Sequential Edits to an Antibody Fv Against a Bacillales Helix-Turn-Helix Regulator

Target, a helix-turn-helix transcriptional regulator from Bacillales: MENNIKFLRRSQEFDISQEELAYAVGVTRQRIIQVESGEIPSAVLMLKISYFFNKDPREIWSGNLVVSTLRELRDKRTLKLNVE
Starting design, an antibody Fv with its heavy and light variable domains: VH: EVKLHQSGAELVNPGASVKISCKAPGYKSIFNINEWVKQRPGHGLEWIGEIEVDLGRTNYNEKFKDKATFTADTSSNTAYMQLSSLTSDDSAVYYCAKRRIKYWGQGTTVTVSS VL: DIELTQSPSSMYASLGERVTITCKASQDVDDELNWFQQKPGKSPKTLIYHDSKLMDGVPSRFSGSGSGQDYSLIISSLEFEDMGIYYCLQIYNKPYTFGGGTKLELK

Computed backbone of the complex, before any changes:
């Protein structure tokens, strides 16, 4: 899952290491490395990271979150409303 | 600008201990980490370790864990490094630094007499 | 421990010359590499942090580039005040480690 965690932690506002972020959110450095590389965090970890950076999770994890089934169902719903 | 002020030069006897201070008046950061670095002519620079001044959490280079001890005083924003059982190999300039060695102190020369 | 190998160990250069100093890490350091300058009898002064970010007050003739294991410090046009020793430093993994330095002397 694409994310902006590395960019945010290295910004002038924060300027912290992976180890420092790990400490702040209560996980190992290895867990931060994994999440930065694209592994999906637990919901709790996602919320802790979002709280630390004071950002909505969707500002941090901006990759393709919509599965094809969800997109297809939304498209069918939109077509139905327009025909009526 | 970050201003770091270290204690003055030390001339000490072999086997003694010395305590170096590093003060950072007005320094503020999410993590208030003080790094310590040793410089000897012909031996380059070596990271000794670090202390988070407000939380007291330490991290030592394994090479120095039996030589150096870090303490801190949160109220004065001062970090300390004690060097024990001094030998001529401990004669060096010691630097404190902040923000993962981004801002440097002026250095403290320690000379261990023969 | 991550080893940093600087090249050259020393060099002579003329005023106005473009100078390049290299630093090779023994493993990927993820752009967590700083450059600093030290003049004789003085404390170090950081020039570049996180590979390419210039410290405030450092002249724009200094720049950094690289990725992975290979990094360079570039002085676009050498000035007299640029003489001294230049070091790279990795801050990716502890223990933090330093390059051996590059002594830059005026030709």
């Amino acid at each position: 899952m694409e994310n902006n965690i590395k960019f945010l932690r290295r910004s002038q506002e924060f300027d912290i290491s992976q180890e420092e972020l790990a400490y702040a959110v209560g996980v190992t450095r290895q867990r931060i490395i994994q999440v930065e590389s694209g592994e999906i965090p637990s919901a709790v970890l996602m919320l802790k990271i979002s709280y630390f950076f004071n950002k909505d999770p969707r500002e941090i994890w901006s990759g393709n979150l919509v599965v094809s089934t969800l997109r297809e169902l939304r498209d069918k719903r939109t077509l139905k409303l327009n025909v009526e | 600008e970050v201003k770091l002020h270290q204690s003055g030069a030390e001339l000490v006897n072999p086997g003694a201990s010395v305590k170096i201070s590093c003060k950072a008046p007005g320094y503020k950061s999410i993590f208030n980490i003080n790094e310590w670095v040793k410089q000897r002519p012909g031996h380059g620079l070596e990271w000794i370790g670090e202390i988070e001044v407000d939380l007291g959490r330490t991290n030592y280079n394994e090479k120095f864990k039996d030589k150096a001890t870090f303490t801190a005083d949160t109220s004065s924003n001062t970090a300390y490094m004690q060097l024990s059982s001094l030998t001529s190999d401990d004669s060096a300039v010691y630097y404190c630094a902040k923000r993962r060695i981004k801002y440097w102190g002026q250095g403290t020369t320690v000379t261990v007499s023969s | 421990d991550i080893e940093l190998t600087q090249s050259p160990s020393s060099m002579y250069a003329s005023l106005g010359e473009r100078v390049t100093i290299t630093c090779k890490a023994s493993q990927d350091v993820d752009d967590e590499l700083n450059w600093f300058q030290q003049k004789p009898g003085k404390s170090p002064k950081t020039l570049i942090y996180h590979d390419s970010k210039l410290m405030d007050g450092v002249p724009s003739r200094f720049s950094g580039s690289g990725s992975g294991q290979d990094y360079s410090l570039i002085i676009s046009s050498l000035e007299f005040e640029d003489m001294g020793i230049y070091y790279c430093l990795q801050i990716y993994n502890k223990p933090y480690t330093f390059g051996g330095g590059t002594k830059l002397e005026l030709k």

The structures and binding outcomes reported here were all computed; none was measured. Proteins of the target's family typically bind DNA through the helix-turn-helix. Residues were numbered sequentially along each chain.

The modelled site combined a loop, Glu13 to Ser17, with helix residues on either side. In the starting design, the heavy chain covered the loop and the neighboring helix. Heavy Ile30 and Phe31 packed against Phe14, Ile16, Glu20, Tyr23 and Phe52 of the target, while heavy Arg99, Arg100 and Lys102 gathered around target Asp15. The light chain lay over a more basic patch, where its Asp30 and Glu32 paired with target Lys6, Arg9 and Arg10. Light Tyr92 and Asn93 reached target Arg29, and light Lys94 paired with target Glu19. Each round below was compared with the working design, the best version so far.

Round 1 made two edits in the first heavy-chain loop, K28T and I33T. The computed entry for the pair listed its effect on binding as favorable, and both edits were carried forward. Heavy residue 28 had no steady target contact before or after. Heavy Ile33 had packed against target Glu20, and Thr33 only grazed it. A plausible reason is that threonine, being polar, suited the surroundings of a charged glutamate better than a greasy side chain did.

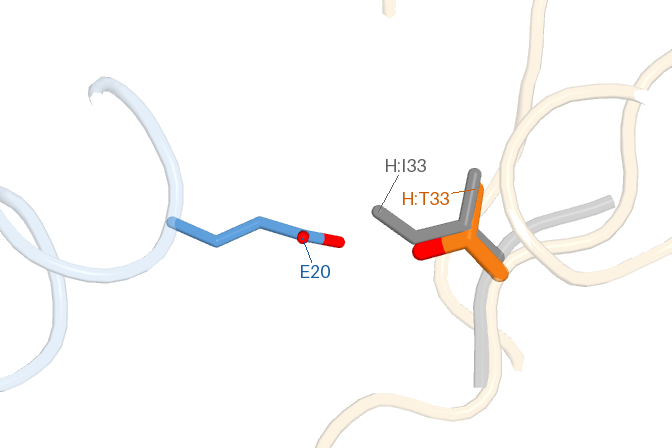
Heavy I33T beside target Glu20, with the old side chain in gray, the new one in orange and the target in blue. These views use one predicted model apiece and draw its polar contacts as dashes; some don't hold up in repeat predictions, and the text doesn't count them.

Round 2 paired heavy F31Y with light Y92K. In silico, the double variant's affinity declined greatly relative to the working design, which stayed unchanged. Heavy Tyr31 kept Ile16 and touched Phe52, but lost the contacts of Phe31 with target Glu20 and Tyr23. Light Lys92 kept the hydrogen bond from its backbone to Arg29, yet placed a positive charge near that arginine. This repulsion may have contributed.

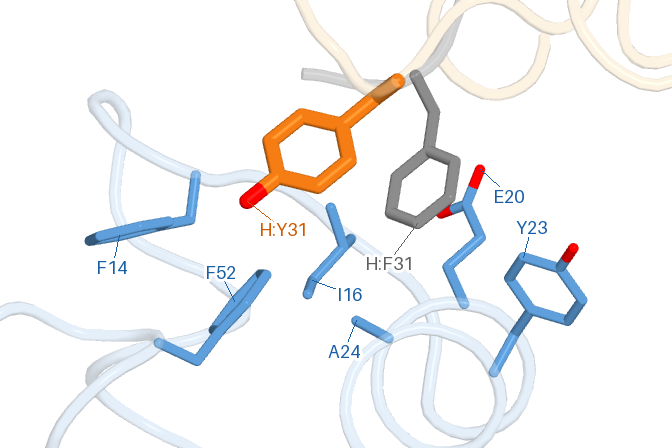
Heavy F31Y near target Phe14, Ile16, Glu20, Tyr23 and Phe52.

Round 3 kept heavy F31Y but combined it with light Y92L. For this binder, the pair was predicted to hinder binding severely, and it was not adopted. Heavy Tyr31 made the same altered contacts as in round 2. Light Leu92 also kept the backbone hydrogen bond to target Arg29, this time without adding charge. Repulsion at Arg29 therefore cannot be the whole account of both losses; the shared F31Y edit, or the loss of the tyrosine side chain at light 92, may matter.

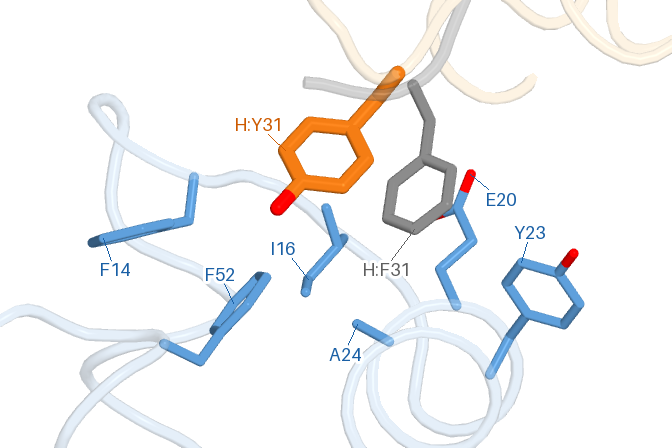
Heavy F31Y, as modelled with light Y92L, near target Phe14, Ile16, Glu20, Tyr23 and Phe52.

Round 4 brought together heavy R57Y, heavy R100S and light D31S. After these edits, the binder was predicted to show a large loss in affinity relative to the working design, which was retained. Heavy Arg100 had formed a salt bridge with target Asp15, hydrogen-bonded to its backbone and packed on Ile16 and Ser17; Ser100 had no steady contact. Heavy Tyr57 lost the packing of Arg57 on target Tyr23, while light residue 31 grazed Arg10 either way. The short, uncharged serine probably left Asp15 poorly matched, though the edits were not separated.

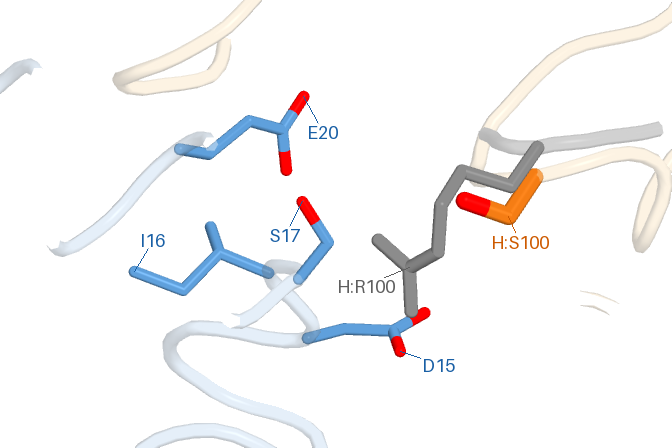
Heavy R100S near target Asp15, Ile16, Ser17 and Glu20.

Round 5 tested heavy F31I with light N93Q. Next to the working design, this variant was predicted to bind the target far worse, so neither edit was kept. Heavy Ile31 still packed on target Ile16 and Glu20 but no longer on Tyr23. Light Asn93 had hydrogen-bonded to target Arg29, whereas Gln93 only brushed it. Losing an aromatic side chain beside Tyr23 and a polar link to Arg29 may both have contributed.

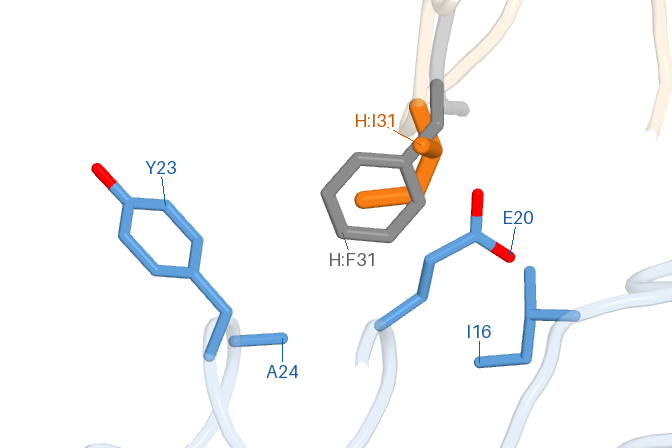
Heavy F31I near target Ile16, Glu20, Tyr23 and Ala24.

Round 6 joined heavy T33S, heavy N59F and light D30N. The computed entry for the trio listed its effect on binding as null, and the working design stayed as it was. Heavy Ser33 gained a hydrogen bond to target Glu20, and heavy residue 59 remained marginal to Glu19. Light Asp30 had made a salt bridge with target Lys6 and a backbone hydrogen bond to Arg10, with its negative charge uncomfortably near Glu36. Asn30 gave up the charge but hydrogen-bonded to Lys6 and, through its backbone, to Lys6 and Arg10. That retained polarity may explain why little changed.

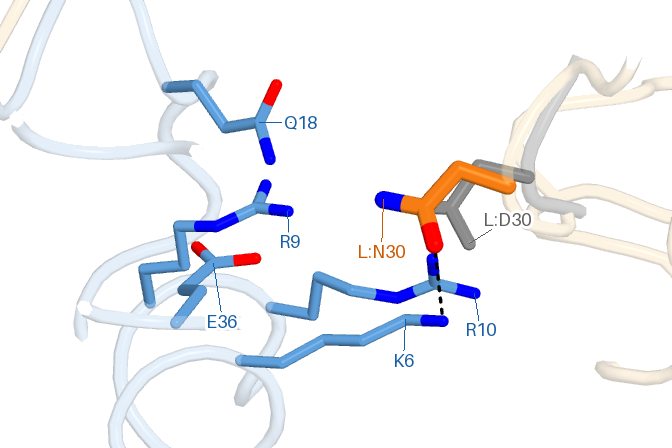
Light D30N near target Lys6, Arg9, Arg10, Gln18 and Glu36.

Round 7 combined heavy F31N with light H50Y and K53W. In silico, the variant's affinity was on par with that of the working design, and the edits were not carried forward. Heavy Asn31 lost the contacts with target Glu20 and Tyr23 but kept Ile16 and hydrogen-bonded to the backbone of Asp15. Light Tyr50 still packed on target Arg10 and added a hydrogen bond to Asp15, while Trp53 lost the bond of Lys53 to the backbone of Arg10. Heavy Arg100 also lost its salt bridge with Asp15. The new polar contacts may have offset these losses, so the packing of Phe31 was not indispensable in every combination.

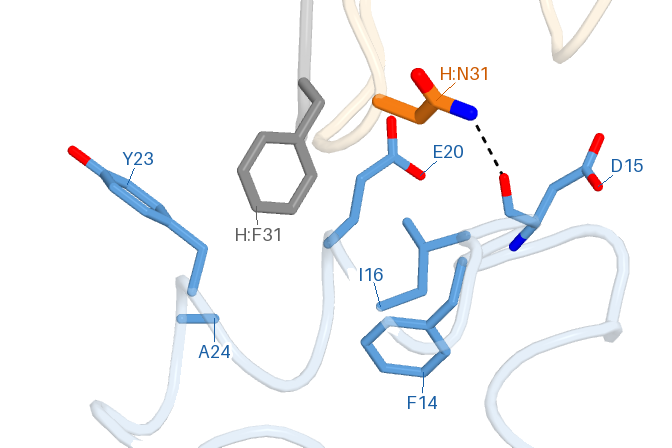
Heavy F31N near target Phe14, Asp15, Ile16, Glu20 and Tyr23.

Round 8 put heavy T33I and R100Y together with light E32Q. For this binder, the combination was predicted to hinder binding severely, and the working design was retained. The model found no reliable placement for the variant, so its new contacts cannot be read. What stood to be lost was clear: heavy Arg100's links to target Asp15, Ile16 and Ser17, and light Glu32's salt bridges with Arg9 and Arg10. Removing charge from both sites is a likely contributor.

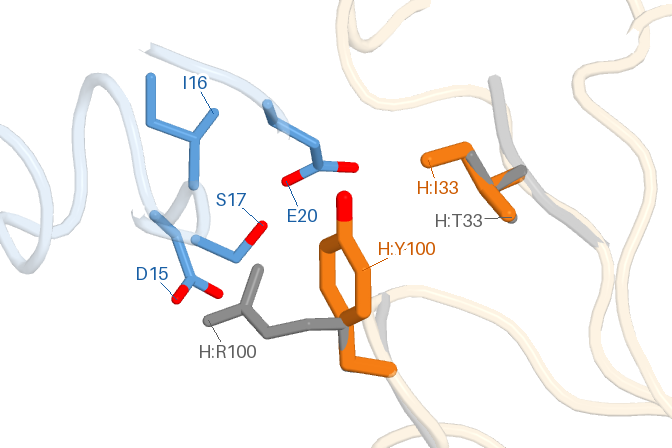
Heavy R100Y and T33I, laid onto the earlier design's pose, near target Asp15, Ile16, Ser17 and Glu20.

Round 9 paired heavy R100Q with light K94N. After this change, the binder was predicted to show a large loss in affinity relative to the working design, and neither edit was adopted. Again the modelled pose was too uncertain to interpret. Heavy Arg100 had paired with target Asp15, and light Lys94 with target Glu19. Glutamine and asparagine are polar but uncharged, so neither could replace those salt bridges, which may account for the drop.

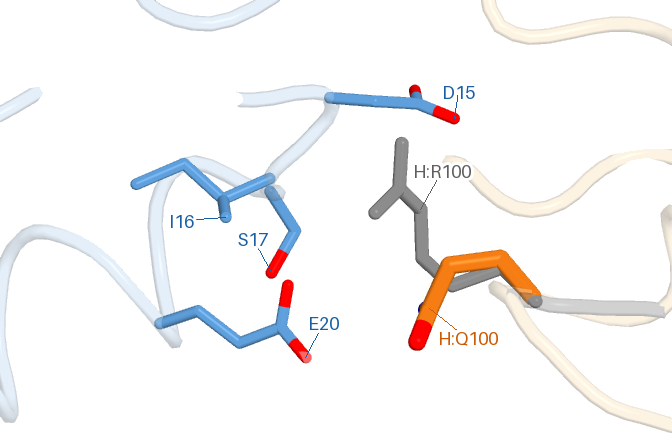
Heavy R100Q, laid onto the earlier design's pose, near target Asp15, Ile16, Ser17 and Glu20.

Round 10 assembled heavy S29G, heavy R99S and light I91P. Next to the working design, the triple variant was predicted to bind the target better, and all three edits were carried forward. Heavy residue 29 and light residue 91 had no steady target contact before or after. Heavy Arg99 had packed on target Asp15 and formed a salt bridge with it, while Ser99 barely reached it. Heavy Ile30 also lost its contact with Phe52. The contacts do not explain the gain, and no single edit can be credited.

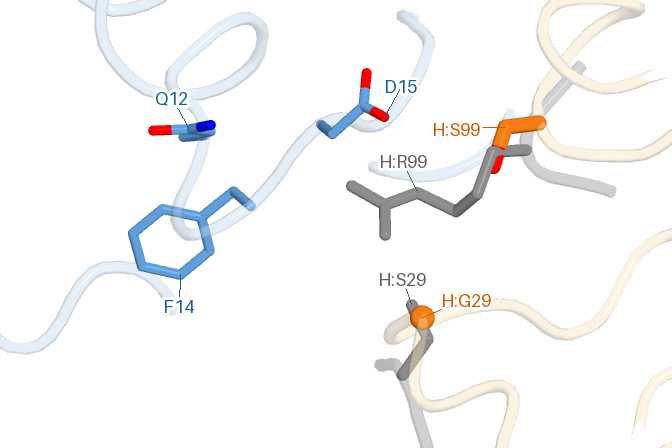
Heavy R99S and S29G near target Gln12, Phe14 and Asp15.

Round 11 changed three heavy-chain residues, T33I, N34T and S99G. The computed entry for this set listed its effect on binding as unfavorable, a plain decline, and the working design was kept. Heavy Ile33 again packed on target Glu20, where Thr33 had only skimmed it. Residue 34 had no steady contact either way, and Gly99 lost the marginal touch of Ser99 on Asp15. Returning a hydrophobic side chain to charged Glu20 may have contributed, in keeping with round 1.

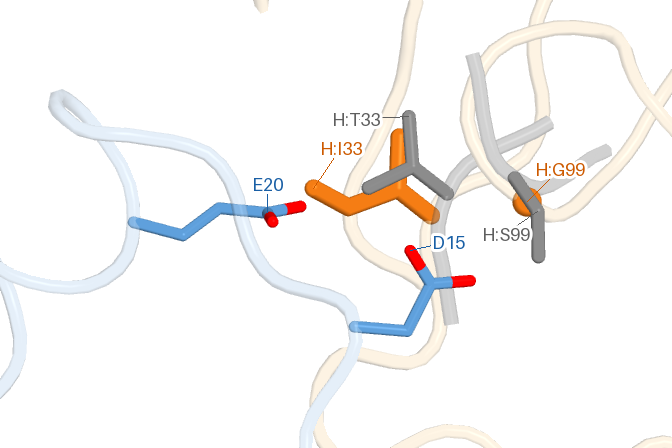
Heavy T33I and S99G near target Asp15 and Glu20.

Round 12 combined heavy K102S with light D30I. In silico, the variant's affinity declined greatly relative to the working design, which remained in place. No dependable pose emerged. Heavy Lys102 had formed a salt bridge with target Asp15, and light Asp30 one with target Lys6. Both replacements are uncharged, and isoleucine cannot form a side-chain hydrogen bond as asparagine did in round 6, so lost polar pairing is a reasonable inference.

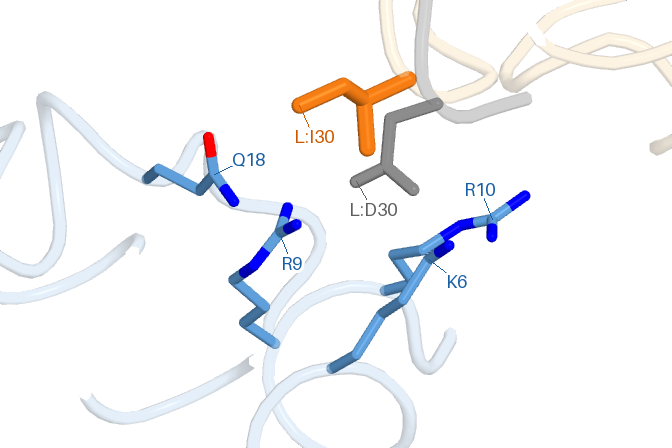
Light D30I near target Lys6, Arg9, Arg10 and Gln18.

Round 13 tried heavy R100F with light E32S. For this binder, the pair was predicted to hinder binding severely, and it was set aside. The variant's placement was again unreliable. In the working design, heavy Arg100 now paired with target Glu20 as well as Asp15, and light Glu32 still bridged Arg9 and Arg10. Phenylalanine offers bulk but no charge to two acidic residues, which probably counted against it.

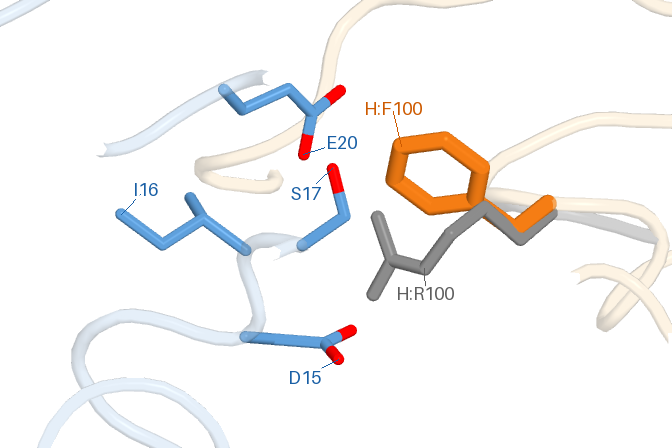
Heavy R100F, laid onto the earlier design's pose, near target Asp15, Ile16, Ser17 and Glu20.

Round 14 made two conservative edits, heavy V53I and light V29I. After them, the binder was predicted to show parity in affinity with the working design, which was left unchanged. Neither position had a steady target contact before or after. Swapping one aliphatic side chain for a slightly larger one, away from the target, plausibly altered little.

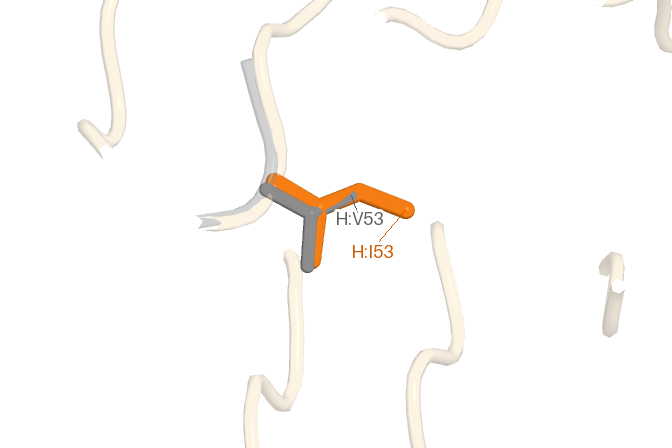
Heavy V53I, with no target residue close enough to be drawn.

Round 15 repeated heavy V53I, now with light M55K. Next to the working design, this variant was predicted to bind the target about equally well, and it was not carried forward. Light residue 55, like heavy 53, lacked a steady target contact in either form. The added lysine charge probably lay too far from the target to matter.

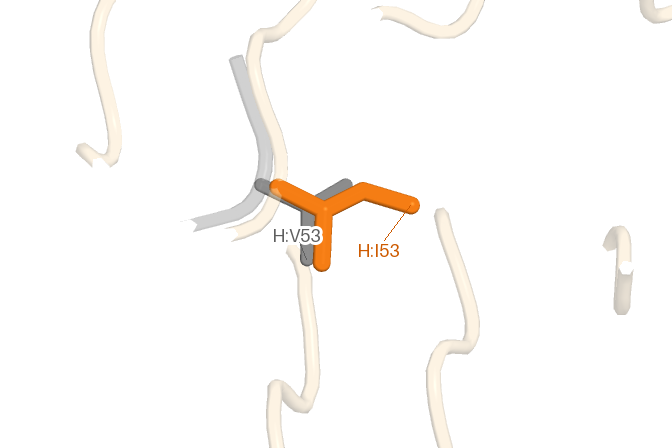
Heavy V53I, as modelled with light M55K, with no target residue close enough to be drawn.

Round 16 paired heavy T33R with light Y92V. The computed entry for the pair listed its effect on binding as strongly unfavorable, and the working design stood. Heavy Arg33 gained a salt bridge with target Glu20, but heavy Arg100 lost its own bridge there, along with its packing on Ile16 and its hydrogen bond to the backbone of Asp15. Light Val92 barely met target Arg29, losing the backbone hydrogen bond. Two arginines competing for one glutamate may have undone the apparent benefit.

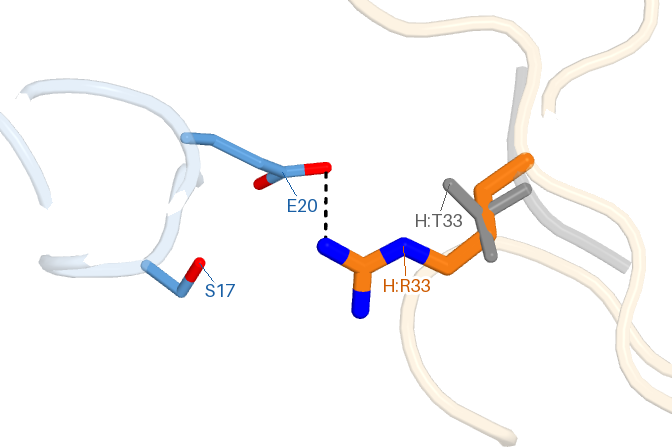
Heavy T33R near target Ser17 and Glu20.

Round 17 joined heavy N34T with light V29I. In silico, the variant's affinity was on par with that of the working design, and neither edit was adopted. Both positions lacked steady target contact throughout, which fits the small effect. The result also suggests that N34T was not the main source of the decline in round 11.

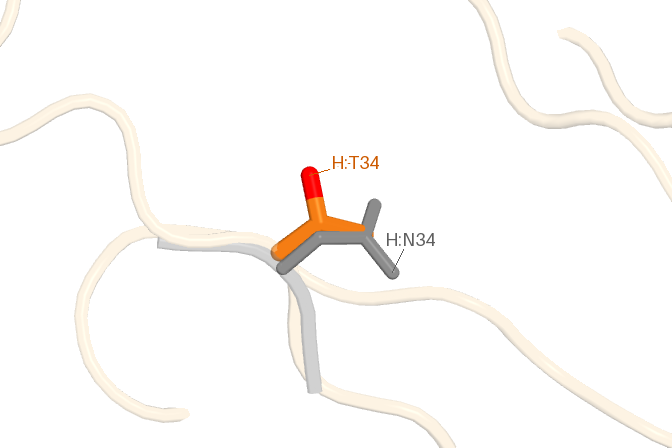
Heavy N34T, with no target residue close enough to be drawn.

Round 18 combined heavy L55V with light D30T and Y92H. For this binder, the trio was predicted to hinder binding severely, and the working design was not altered. Heavy Val55 lost the packing of Leu55 on target Tyr23. Light Thr30 only grazed Lys6 and Arg10, without the salt bridge of Asp30, while His92 kept its backbone hydrogen bond to Arg29. The shorter aliphatic side chain and the missing negative charge may both have contributed.

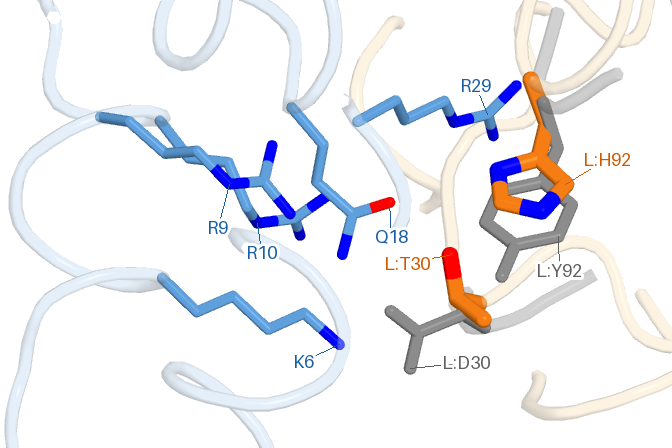
Light D30T and Y92H near target Lys6, Arg9, Arg10, Gln18 and Arg29.

The best design overall was therefore the one reached in round 10, carrying heavy K28T, S29G, I33T and R99S and light I91P. It was predicted to bind far better than the starting design, with moderate confidence in its modelled interface.
Final design, heavy and light variable domains: VH: EVKLHQSGAELVNPGASVKISCKAPGYTGIFNTNEWVKQRPGHGLEWIGEIEVDLGRTNYNEKFKDKATFTADTSSNTAYMQLSSLTSDDSAVYYCAKSRIKYWGQGTTVTVSS VL: DIELTQSPSSMYASLGERVTITCKASQDVDDELNWFQQKPGKSPKTLIYHDSKLMDGVPSRFSGSGSGQDYSLIISSLEFEDMGIYYCLQPYNKPYTFGGGTKLELK

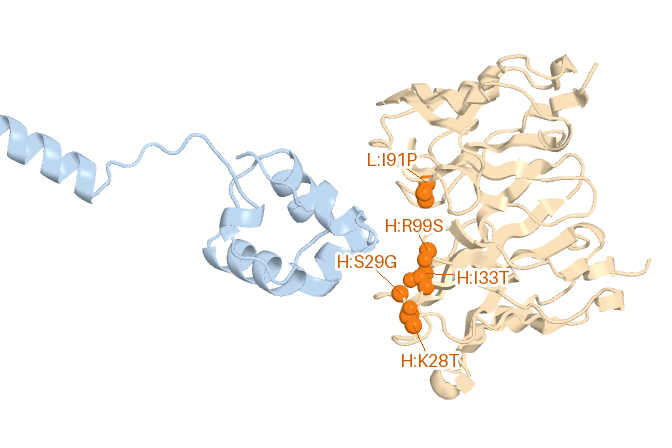
The whole final complex, with the target in pale blue, the binder in pale orange and the side chains that differ from the start as orange spheres.

Taken together, the predictions favor a binder that matches this target's charges. Around target Asp15 and Glu20, they favor arginine at heavy 100: serine, tyrosine, glutamine and phenylalanine all accompanied large losses, though always alongside other edits. Lysine at heavy 102 appears useful on the same evidence, from one combined round. Facing target Lys6, Arg9 and Arg10, the light chain seems to need glutamate at 32 and a strongly polar residue at 30, where asparagine was tolerated but isoleucine and threonine came with large losses. Tyrosine at light 92 is best kept, since lysine, leucine, valine and histidine all appeared in much weaker variants, even when the backbone bond to Arg29 survived. Light Asn93 and Lys94 merit similar but more tentative caution. At heavy 31, phenylalanine is the safer choice; tyrosine and isoleucine fared badly in combination, yet asparagine was tolerated with two light-chain edits. Heavy 33 favors a small polar residue, threonine or serine, over isoleucine or arginine. Leucine at heavy 55 and arginine at heavy 57 pack on target Tyr23 and are prudent to retain. Heavy 53 and light 29 and 55 tolerated the changes tried and offer little direct leverage. Above all, the predictions advise against stripping charge from the central pairings, and against assuming that an added salt bridge will help if it disturbs one already there.